The target, a ferredoxin subunit of nitrite reductase and ring-hydroxylating dioxygenase from Nitrososphaeraceae, or possibly one domain of it: MAGEARGFQKVANKGDLKEGGLLGVEVEGNKIVLALVEGKVYAMDAVCSHEGGPLEEGELMGHDLKCPWHYALFDVRSGKVSDATVWATDQKSYPVQVDQSTGDILVNLGGGAATTSTA

The starting binder, a helical miniprotein of 89 residues: SKREESEYIMRAFLKILKAIVKAGDRKAVKRAIKAFMKFLKGAVVESDEAFLILQEIPRVLKRAGYKEEAIELHRAYMRALEEERRRRQ

The predicted pose of the binder on its target:
């Protein structure tokens, strides 16, 4: 029974997200932004580290997500703040899996003792 | 156009800033930043080109040890952006 790693949960479907698009979801009280870049889905906190701006309302510029409030830039692959954004800190990012058969997007929030078992 | 003039001045400023930073002239850097912030008040700053330049300037300043000036410039940028949006209404 091949399954998702423990700690991953469905938060959206790939059909809800376009290339270069952003989608905000709320999972267990956590606001998460999903980004689709070059066919790959990334996930990080949706609440901007600077002053809480809504990152899902921002703009993707390649792998950089621009916050709509004060233009903080974050690399969606890692959550790292741009070194040009001297007023903000890193966003927390989350592992993502996409179920190829359903298109379901699964995110691991790291709230459990989840570890992917290798067989 | 005013957008093209703004972007031209921003590109020219970035080149000058890099040179005076490399020269180590701290007074020239600080004077240049103050003059640039005054320029921003009436400039067109809401464009992709302006955004890219205005991200590079604080990067140059931070790497050269002018973090406070980078933060001040960013505040001036945000004020200029807000003023530009207000003028469109």
């Amino acid at each position: 029974m091949a399954g998702e790693a423990r700690g991953f949960q469905k938060v959206a479907n790939k059909g809800d997200l376009k290339e270069g698009g952003l989608l905000g979801v709320e999972v267990e009280g956590n606001k998460i932004v999903l980004a689709l870049v070059e066919g790959k889905v990334y996930a990080m906190d949706a609440v901007c580290s600077h002053e809480g701006g809504p990152l899902e309302e921002g703009e993707l510029m390649g792998h950089d997500l621009k916050c709509p409030w004060h233009y903080a830039l974050f690399d969606v692959r890692s959550g790292k703040v741009s070194d040009a954004t001297v007023w903000a800190t890193d966003q927390k990012s989350y592992p993502v899996q996409v179920d190829q058969s359903t298109g379901d997007i699964l995110v691991n929030l790291g709230g459990g003792a989840a570890t992917t078992s290798t067989a | 156009s005013k957008r093209e003039e703004s972007e031209y001045i921003m590109r020219a400023f970035l080149k000058i800033l890099k040179a005076i930073v490399k020269a180590g002239d701290r007074k020239a850097v600080k004077r240049a930043i103050k003059a640039f912030m005054k320029f921003l008040k009436g400039a067109v700053v809401e464009s992709d080109e302006a955004f890219l330049i205005l991200q590079e300037i604080p990067r140059v300043l931070k790497r050269a040890g002018y973090k406070e000036e980078a933060i001040e410039l960013h505040r001036a940028y945000m004020r200029a952006l807000e003023e530009e949006r207000r003028r469109r209404q």

The site on the target spans strand residues E59, M61, K66, Y71 and L73 and loop residues W69, H70 and S82 through W87. The binder meets it with helices 3 and 4. Every structure here is a model, and every binding outcome is predicted from those models rather than measured. Each mutant is made from the best design so far, called the parent, and changes are always in the binder.

Q: What would you expect from V to I at position 29 with P to F at position 58? V29, in helix 2, has no steady target contact; P58, in helix 3, grazes the target's A84 and V86.

A: Expect much stronger binding; this mutant becomes the parent. F58 rests against the target's A84 and W87, while the binder's Q55 reaches A84 and its K67 reaches V86. I29 stays off the interface. The ring probably fills a hydrophobic gap, and losing proline may steady the helix, though neither change is tested alone.

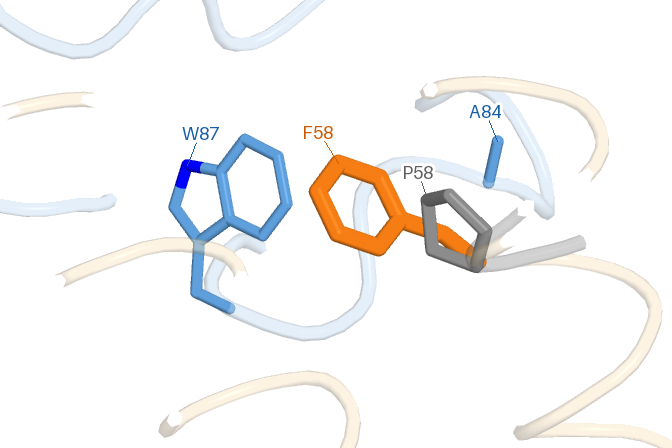
P to F at position 58 beside the target's A84 and W87, with the old side chain gray, the new one orange and target residues blue. Dashes in these pictures mark polar contacts in a single prediction; the text follows the consensus of the predictions, so the two can differ.

Q: How do A to L at position 12 and V to P at position 44 alter predicted affinity? Neither A12, in helix 1, nor V44, in a loop, keeps contact with the target.

A: They probably leave it unchanged, and the parent stays. The new residues also lie away from the target, and the fold appears to tolerate them.

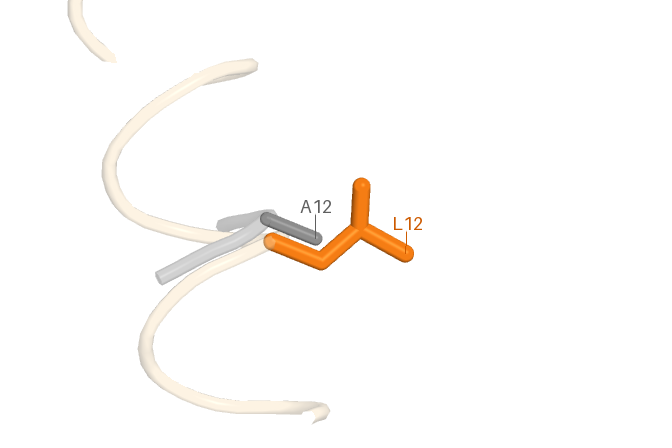
A to L at position 12, with no target residue near enough to draw.

Q: What should K to R at position 67 and I to M at position 71 do to modelled binding? In helix 4, K67 lies against the target's V86 and I71 just brushes it.

A: Probably very little, so neither is kept. R67 hydrogen-bonds to the backbone of V86, and M71 touches both V86 and the target's W87. The cost of ordering these long, flexible side chains may offset the added contacts.

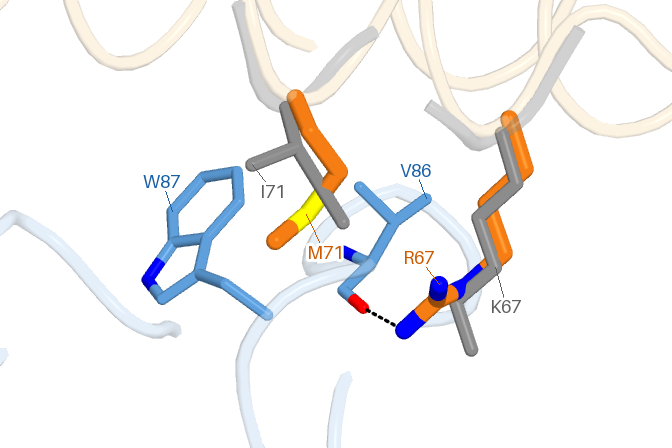
I to M at position 71 and K to R at position 67, with the target's V86 and W87.

Q: Is a mutant with A to E at position 19 and Q to L at position 55 predicted to bind more tightly or more loosely? A19, in helix 1, is off the interface; Q55, in helix 3, touches the target's A84.

A: More loosely, in the model, and the parent stays. L55 touches the target's L73 as well as A84, while E19 touches nothing on the target. The extra contact does not explain the loss, which could come from either change.

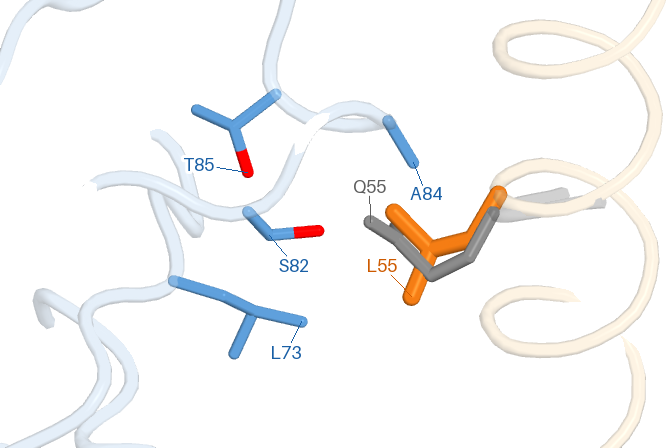
Q to L at position 55, with the target's L73, S82, A84 and T85.

Q: What would you expect from Y to F at position 77 with R to E at position 85? Both sit in helix 4, where Y77 leans on the target's Y71 and R85 hydrogen-bonds to it.

A: Expect much weaker binding; the parent stays. F77 still meets Y71, but E85 and the binder's M78 lose contact with it. The salt bridge to the target's D83 passes from the binder's R59 to K62. A loosened hold on Y71 is a plausible cause.

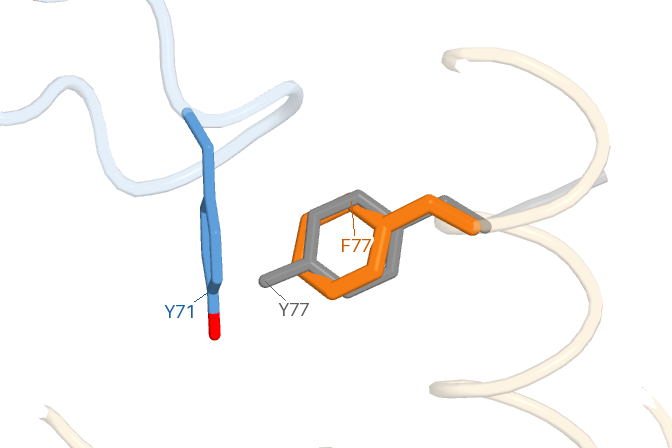
Y to F at position 77, with the target's Y71.

Q: How do E to L at position 7 and R to E at position 26 affect predicted affinity? The old residues, in helices 1 and 2, make no lasting target contact.

A: They probably lower it sharply, and both are dropped. Neither new residue reaches the target, and the binder's E46 even gains a hydrogen bond to the target's Y71. The contacts do not account for this result; the binder's fold or charge balance may matter.

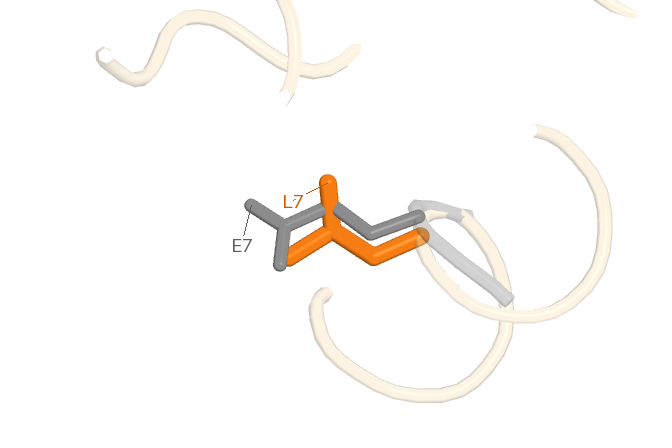
E to L at position 7, with no target residue within drawing range.

Q: What should F to L at position 58 and R to E at position 59 do to modelled binding? F58 touches the target's A84 and W87; R59 touches A84 and forms a salt bridge with D83.

A: Probably weaken it greatly, so the parent stays. L58 keeps A84 but misses W87, and E59 on the binder sets a negative charge against the target's D83. Either could be costly, and a new contact between the binder's D48 and the target's M61 does not compensate.

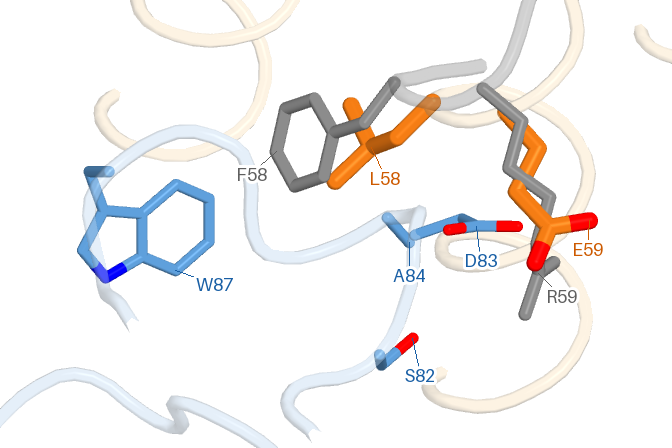
R to E at position 59 and F to L at position 58, with the target's S82, D83, A84 and W87.

Q: Would Q to L at position 55 with R to K at position 59 make the predicted binding tighter or looser? Both old residues touch the target's A84, and R59 also pairs with D83.

A: Looser, as computed; neither is kept. L55 again adds the target's L73. K59 stays beside D83 and A84 but yields the salt bridge to the binder's K62. The binder's A70 gains the target's V86, while F51 loses M61 and M78 loses Y71, suggesting a shifted fit. Both leucine mutants fare worse, which casts suspicion on L55 without isolating it.

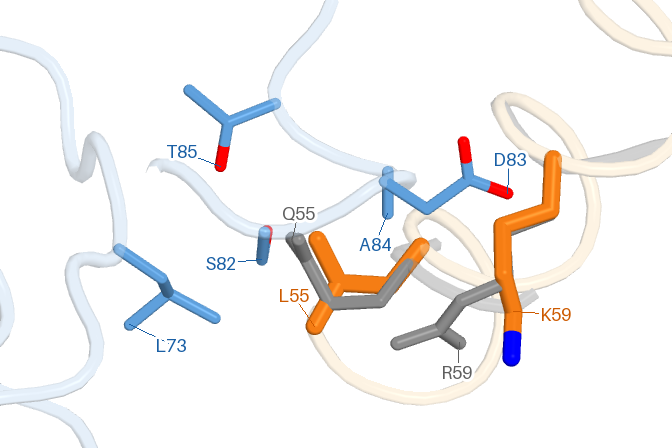
R to K at position 59 and Q to L at position 55, with the target's L73, D83 and A84.

Q: What would you expect from Q to Y at position 55 with M to P at position 78? Q55 touches the target's A84; M78, in helix 4, lies against its H70 and Y71.

A: Expect far weaker binding; the parent stays. The model finds no reliable placement for this mutant, so its contacts are unknown. Proline may disrupt helix 4, and tyrosine may crowd the interface.

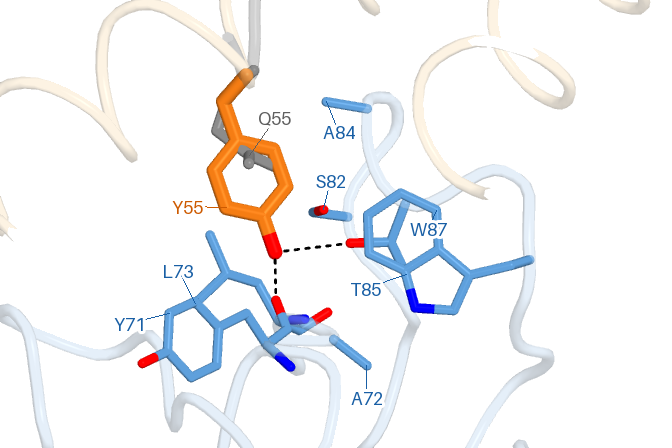
Q to Y at position 55, with target residues including Y71, L73, A84 and W87.

Q: How do E to D at position 46 and Y to L at position 77 alter predicted affinity? E46, in a loop, skims the target's Y71, and Y77 presses against it.

A: They probably lower it greatly and are discarded. Neither new residue holds contact with the target. Phenylalanine at 77 does reach Y71, so maintaining that contact seems to take an aromatic ring.

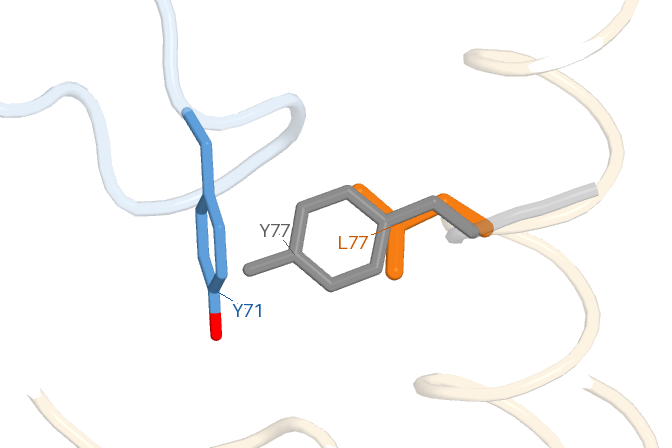
Y to L at position 77, with the target's Y71.

Q: What should I to S at position 71 and R to M at position 85 do to modelled binding? The binder's I71 grazes the target's V86, and R85 hydrogen-bonds to the target's Y71.

A: Probably weaken it, leaving the parent in place. S71 still only grazes V86, while M85 loses the target. Like glutamate, methionine cannot replace arginine's hydrogen bond, a likely contributor, though serine may also weaken the helix.

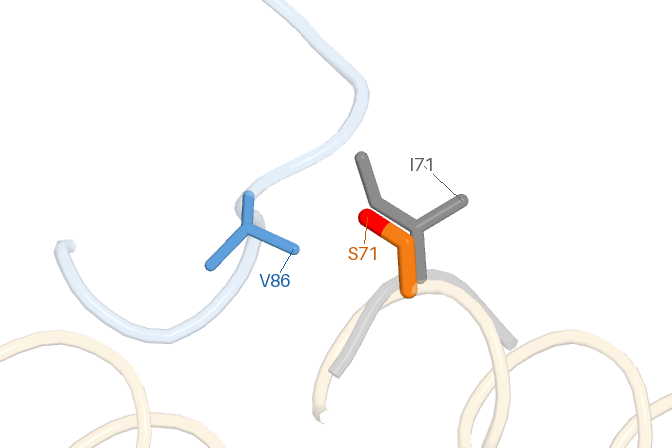
I to S at position 71, with the target's V86.

Q: Is a mutant with F to Y at position 51 and R to E at position 59 predicted to bind more tightly or more loosely? F51, in helix 3, nestles among the target's M61, K66, Y71 and L73; R59 pairs with D83.

A: Far more loosely, by prediction, with no dependable binding arrangement; the parent stays. Both mutants with glutamate at 59 fare badly, consistent with repulsion from D83, but the added hydroxyl at 51 could contribute.

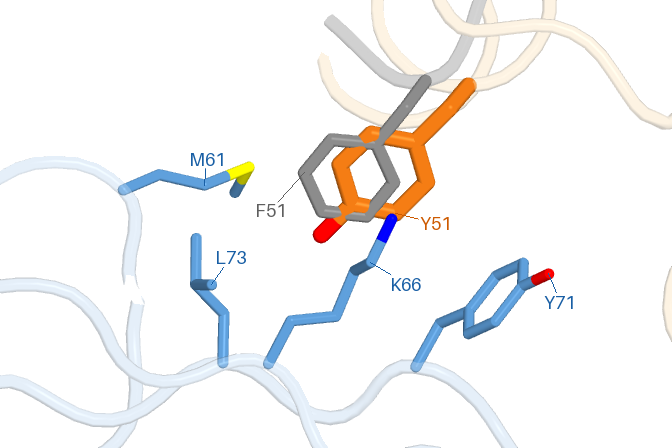
F to Y at position 51, with the target's M61, K66, Y71 and L73.

Q: What would you expect from A to V at position 70 with I to L at position 71? Both helix 4 residues make only glancing contact with the target's V86.

A: Expect stronger binding; this mutant becomes the parent. V70 settles against V86, and L71 against V86 and the target's W87. The binder's K62 takes over the D83 salt bridge from R59, and its D48 meets the target's M61. Snugger hydrophobic packing is the likely reason. Since methionine at 71 reaches the same residues without a gain, leucine's shape or the accompanying valine may matter.

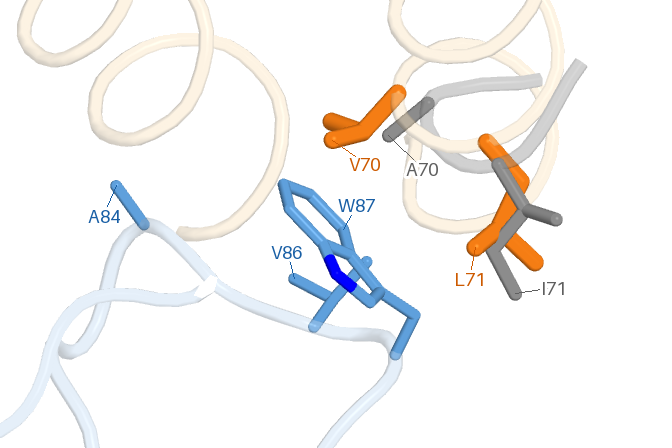
I to L at position 71 and A to V at position 70, with the target's A84, V86 and W87.

Q: How do F to I at position 51 and K to E at position 62 affect predicted affinity? F51 touches the target's M61, K66, Y71 and L73; K62, in helix 3, touches V86 and pairs with D83.

A: They probably lower it steeply, and the parent stays. No trustworthy complex emerges. Isoleucine likely covers less of the patch than the ring, and glutamate would repel D83.

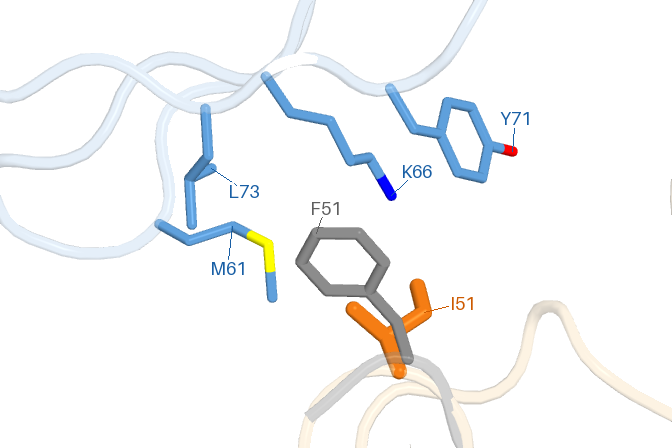
F to I at position 51, with the target's M61, K66, Y71 and L73.

Q: What should D to Y at position 48 and H to L at position 74 do to modelled binding? D48, in helix 3, touches the target's M61 near its like-charged E59. H74, in helix 4, touches the target's W87 and hydrogen-bonds to the backbone of H70.

A: Probably weaken it; neither is kept. Y48 retains M61 and L74 retains W87, but the hydrogen bond disappears, as does contact between the binder's L52 and M61. These losses may outweigh any relief of charge repulsion.

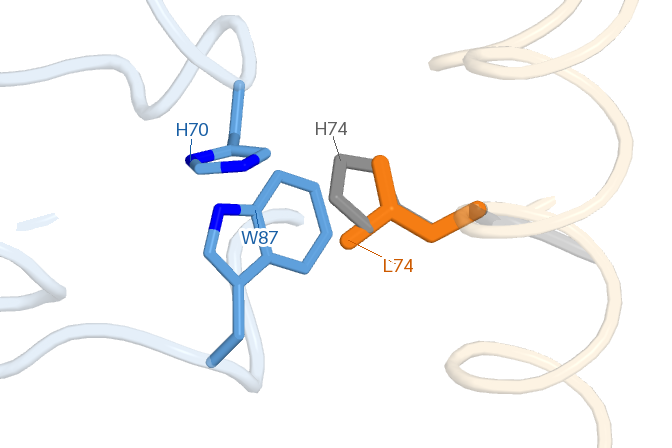
H to L at position 74, with the target's H70 and W87.

Q: Would D to S at position 48 with V to G at position 70 make the predicted binding tighter or looser? D48 touches the target's M61, close to E59, and V70 rests on V86.

A: Looser, in the model, so the parent stays. S48 leaves the interface and G70 scarcely reaches V86. The binder's L52 and K67 also lose M61 and V86, respectively. Thinner packing and glycine's poor fit in helices are both plausible causes.

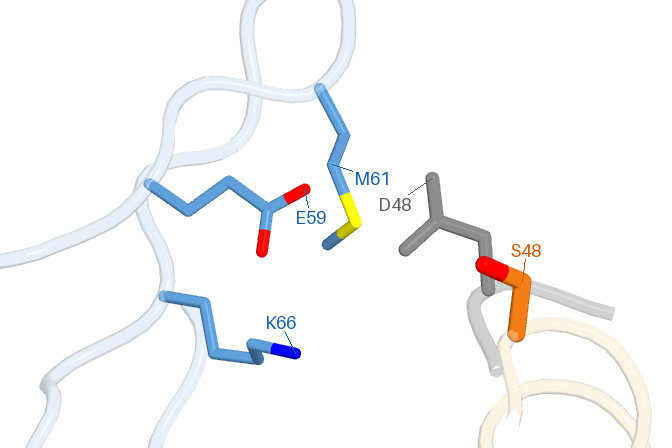
D to S at position 48, with the target's E59, M61 and K66.

Q: What would you expect from F to I at position 51 with R to S at position 63? F51 covers the patch around the target's M61 and L73; R63, in helix 3, forms a salt bridge with D83.

A: Expect much weaker binding; the parent stays. Again the model cannot place the binder with confidence. Both such mutants with isoleucine at 51 point toward a need for the ring, though each also removes a partner of D83.

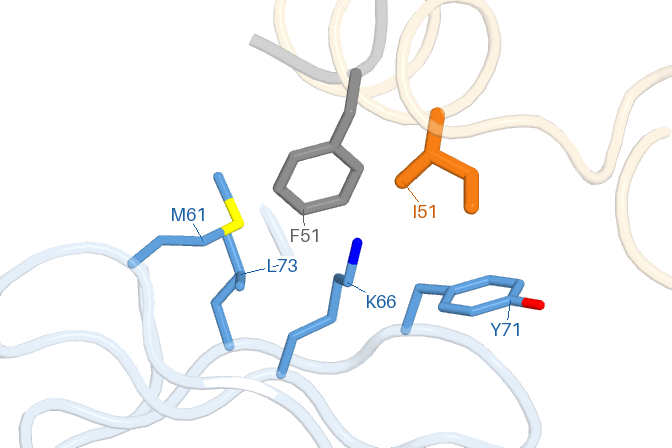
F to I at position 51, among the target's M61, K66, Y71 and L73.

Q: How do F to Y at position 51 and R to G at position 63 alter predicted affinity? F51 touches the target's M61, K66, Y71 and L73, and R63 pairs with D83.

A: They probably lower it, and the parent stays. Y51 keeps those contacts and adds a hydrogen bond to the backbone of the target's Y71, so tyrosine can fit. G63 loses D83, and the binder's K62 trades its salt bridge for a bond to the D83 backbone. The lost charge pairing is the likelier cost.

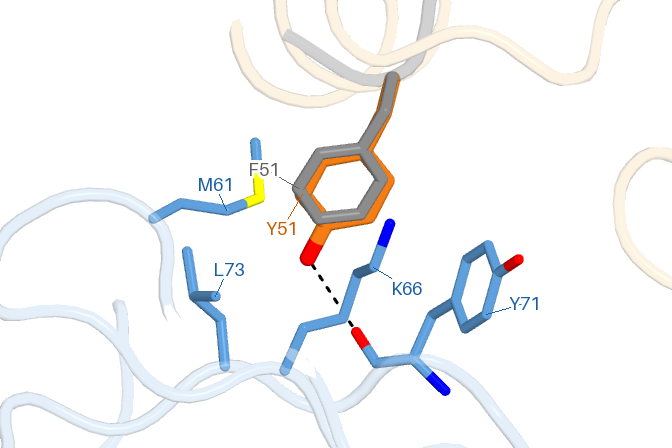
F to Y at position 51, among the target's M61, K66, Y71 and L73.

Q: What should R to Y at position 59 and K to F at position 62 do to modelled binding? R59 touches the target's A84; K62 touches V86 and pairs with D83.

A: Probably weaken it greatly; both are dropped. Y59 touches D83 and F62 touches V86, but neither can form a salt bridge. The binder's R63 loses its bridge too, and Q55 loses A84. Leaving D83 beside uncharged rings probably explains much of the fall.

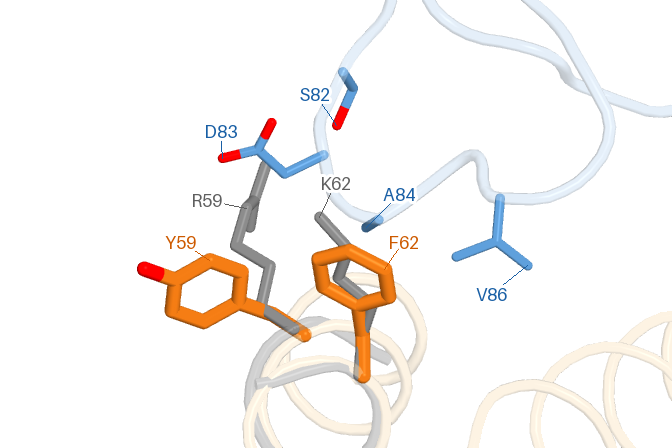
K to F at position 62 and R to Y at position 59, with the target's S82, D83, A84 and V86.

The best design carries V to I at position 29, P to F at 58, A to V at 70 and I to L at 71. It is predicted to bind far better than the start, with a confidently modelled interface.

Its sequence: SKREESEYIMRAFLKILKAIVKAGDRKAIKRAIKAFMKFLKGAVVESDEAFLILQEIFRVLKRAGYKEEVLELHRAYMRALEEERRRRQ

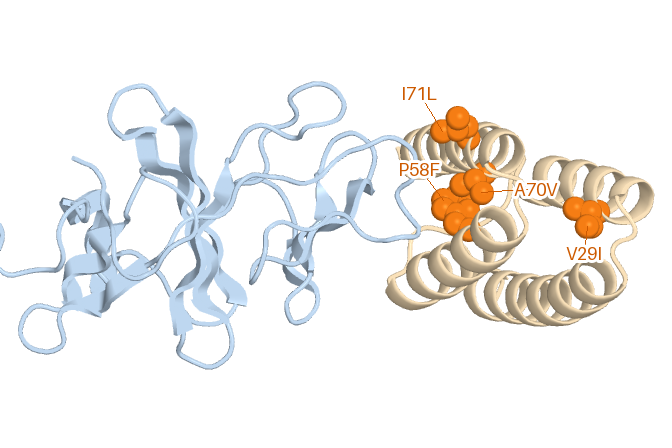
The final complex, with the target pale blue, the binder pale orange and side chains that differ from the start as orange spheres.

Because the changes come in pairs, the lessons for single positions are inferences. The predictions favor an aromatic ring at binder position 51, against the target's M61, K66, Y71 and L73, and phenylalanine at 58, against A84 and W87. Around the target's V86 and W87, they favor compact hydrophobic side chains: valine at binder position 70 and leucine at 71.

The target's D83 appears to want positive partners from binder positions 59, 62 and 63, with K62 and R63 supplying the salt bridges in the best design. The target's H70 and Y71 are best served by keeping the binder's H74 and R85 for hydrogen bonds and Y77, M78 and L81 for packing.

The predictions disfavor acidic residues facing D83, loss of the rings at 51, 58 or 77, replacement of Q55 with leucine or tyrosine, and proline or glycine in the binding helices. Extra contacts alone do not ensure a predicted gain, and changes away from the interface can still be costly.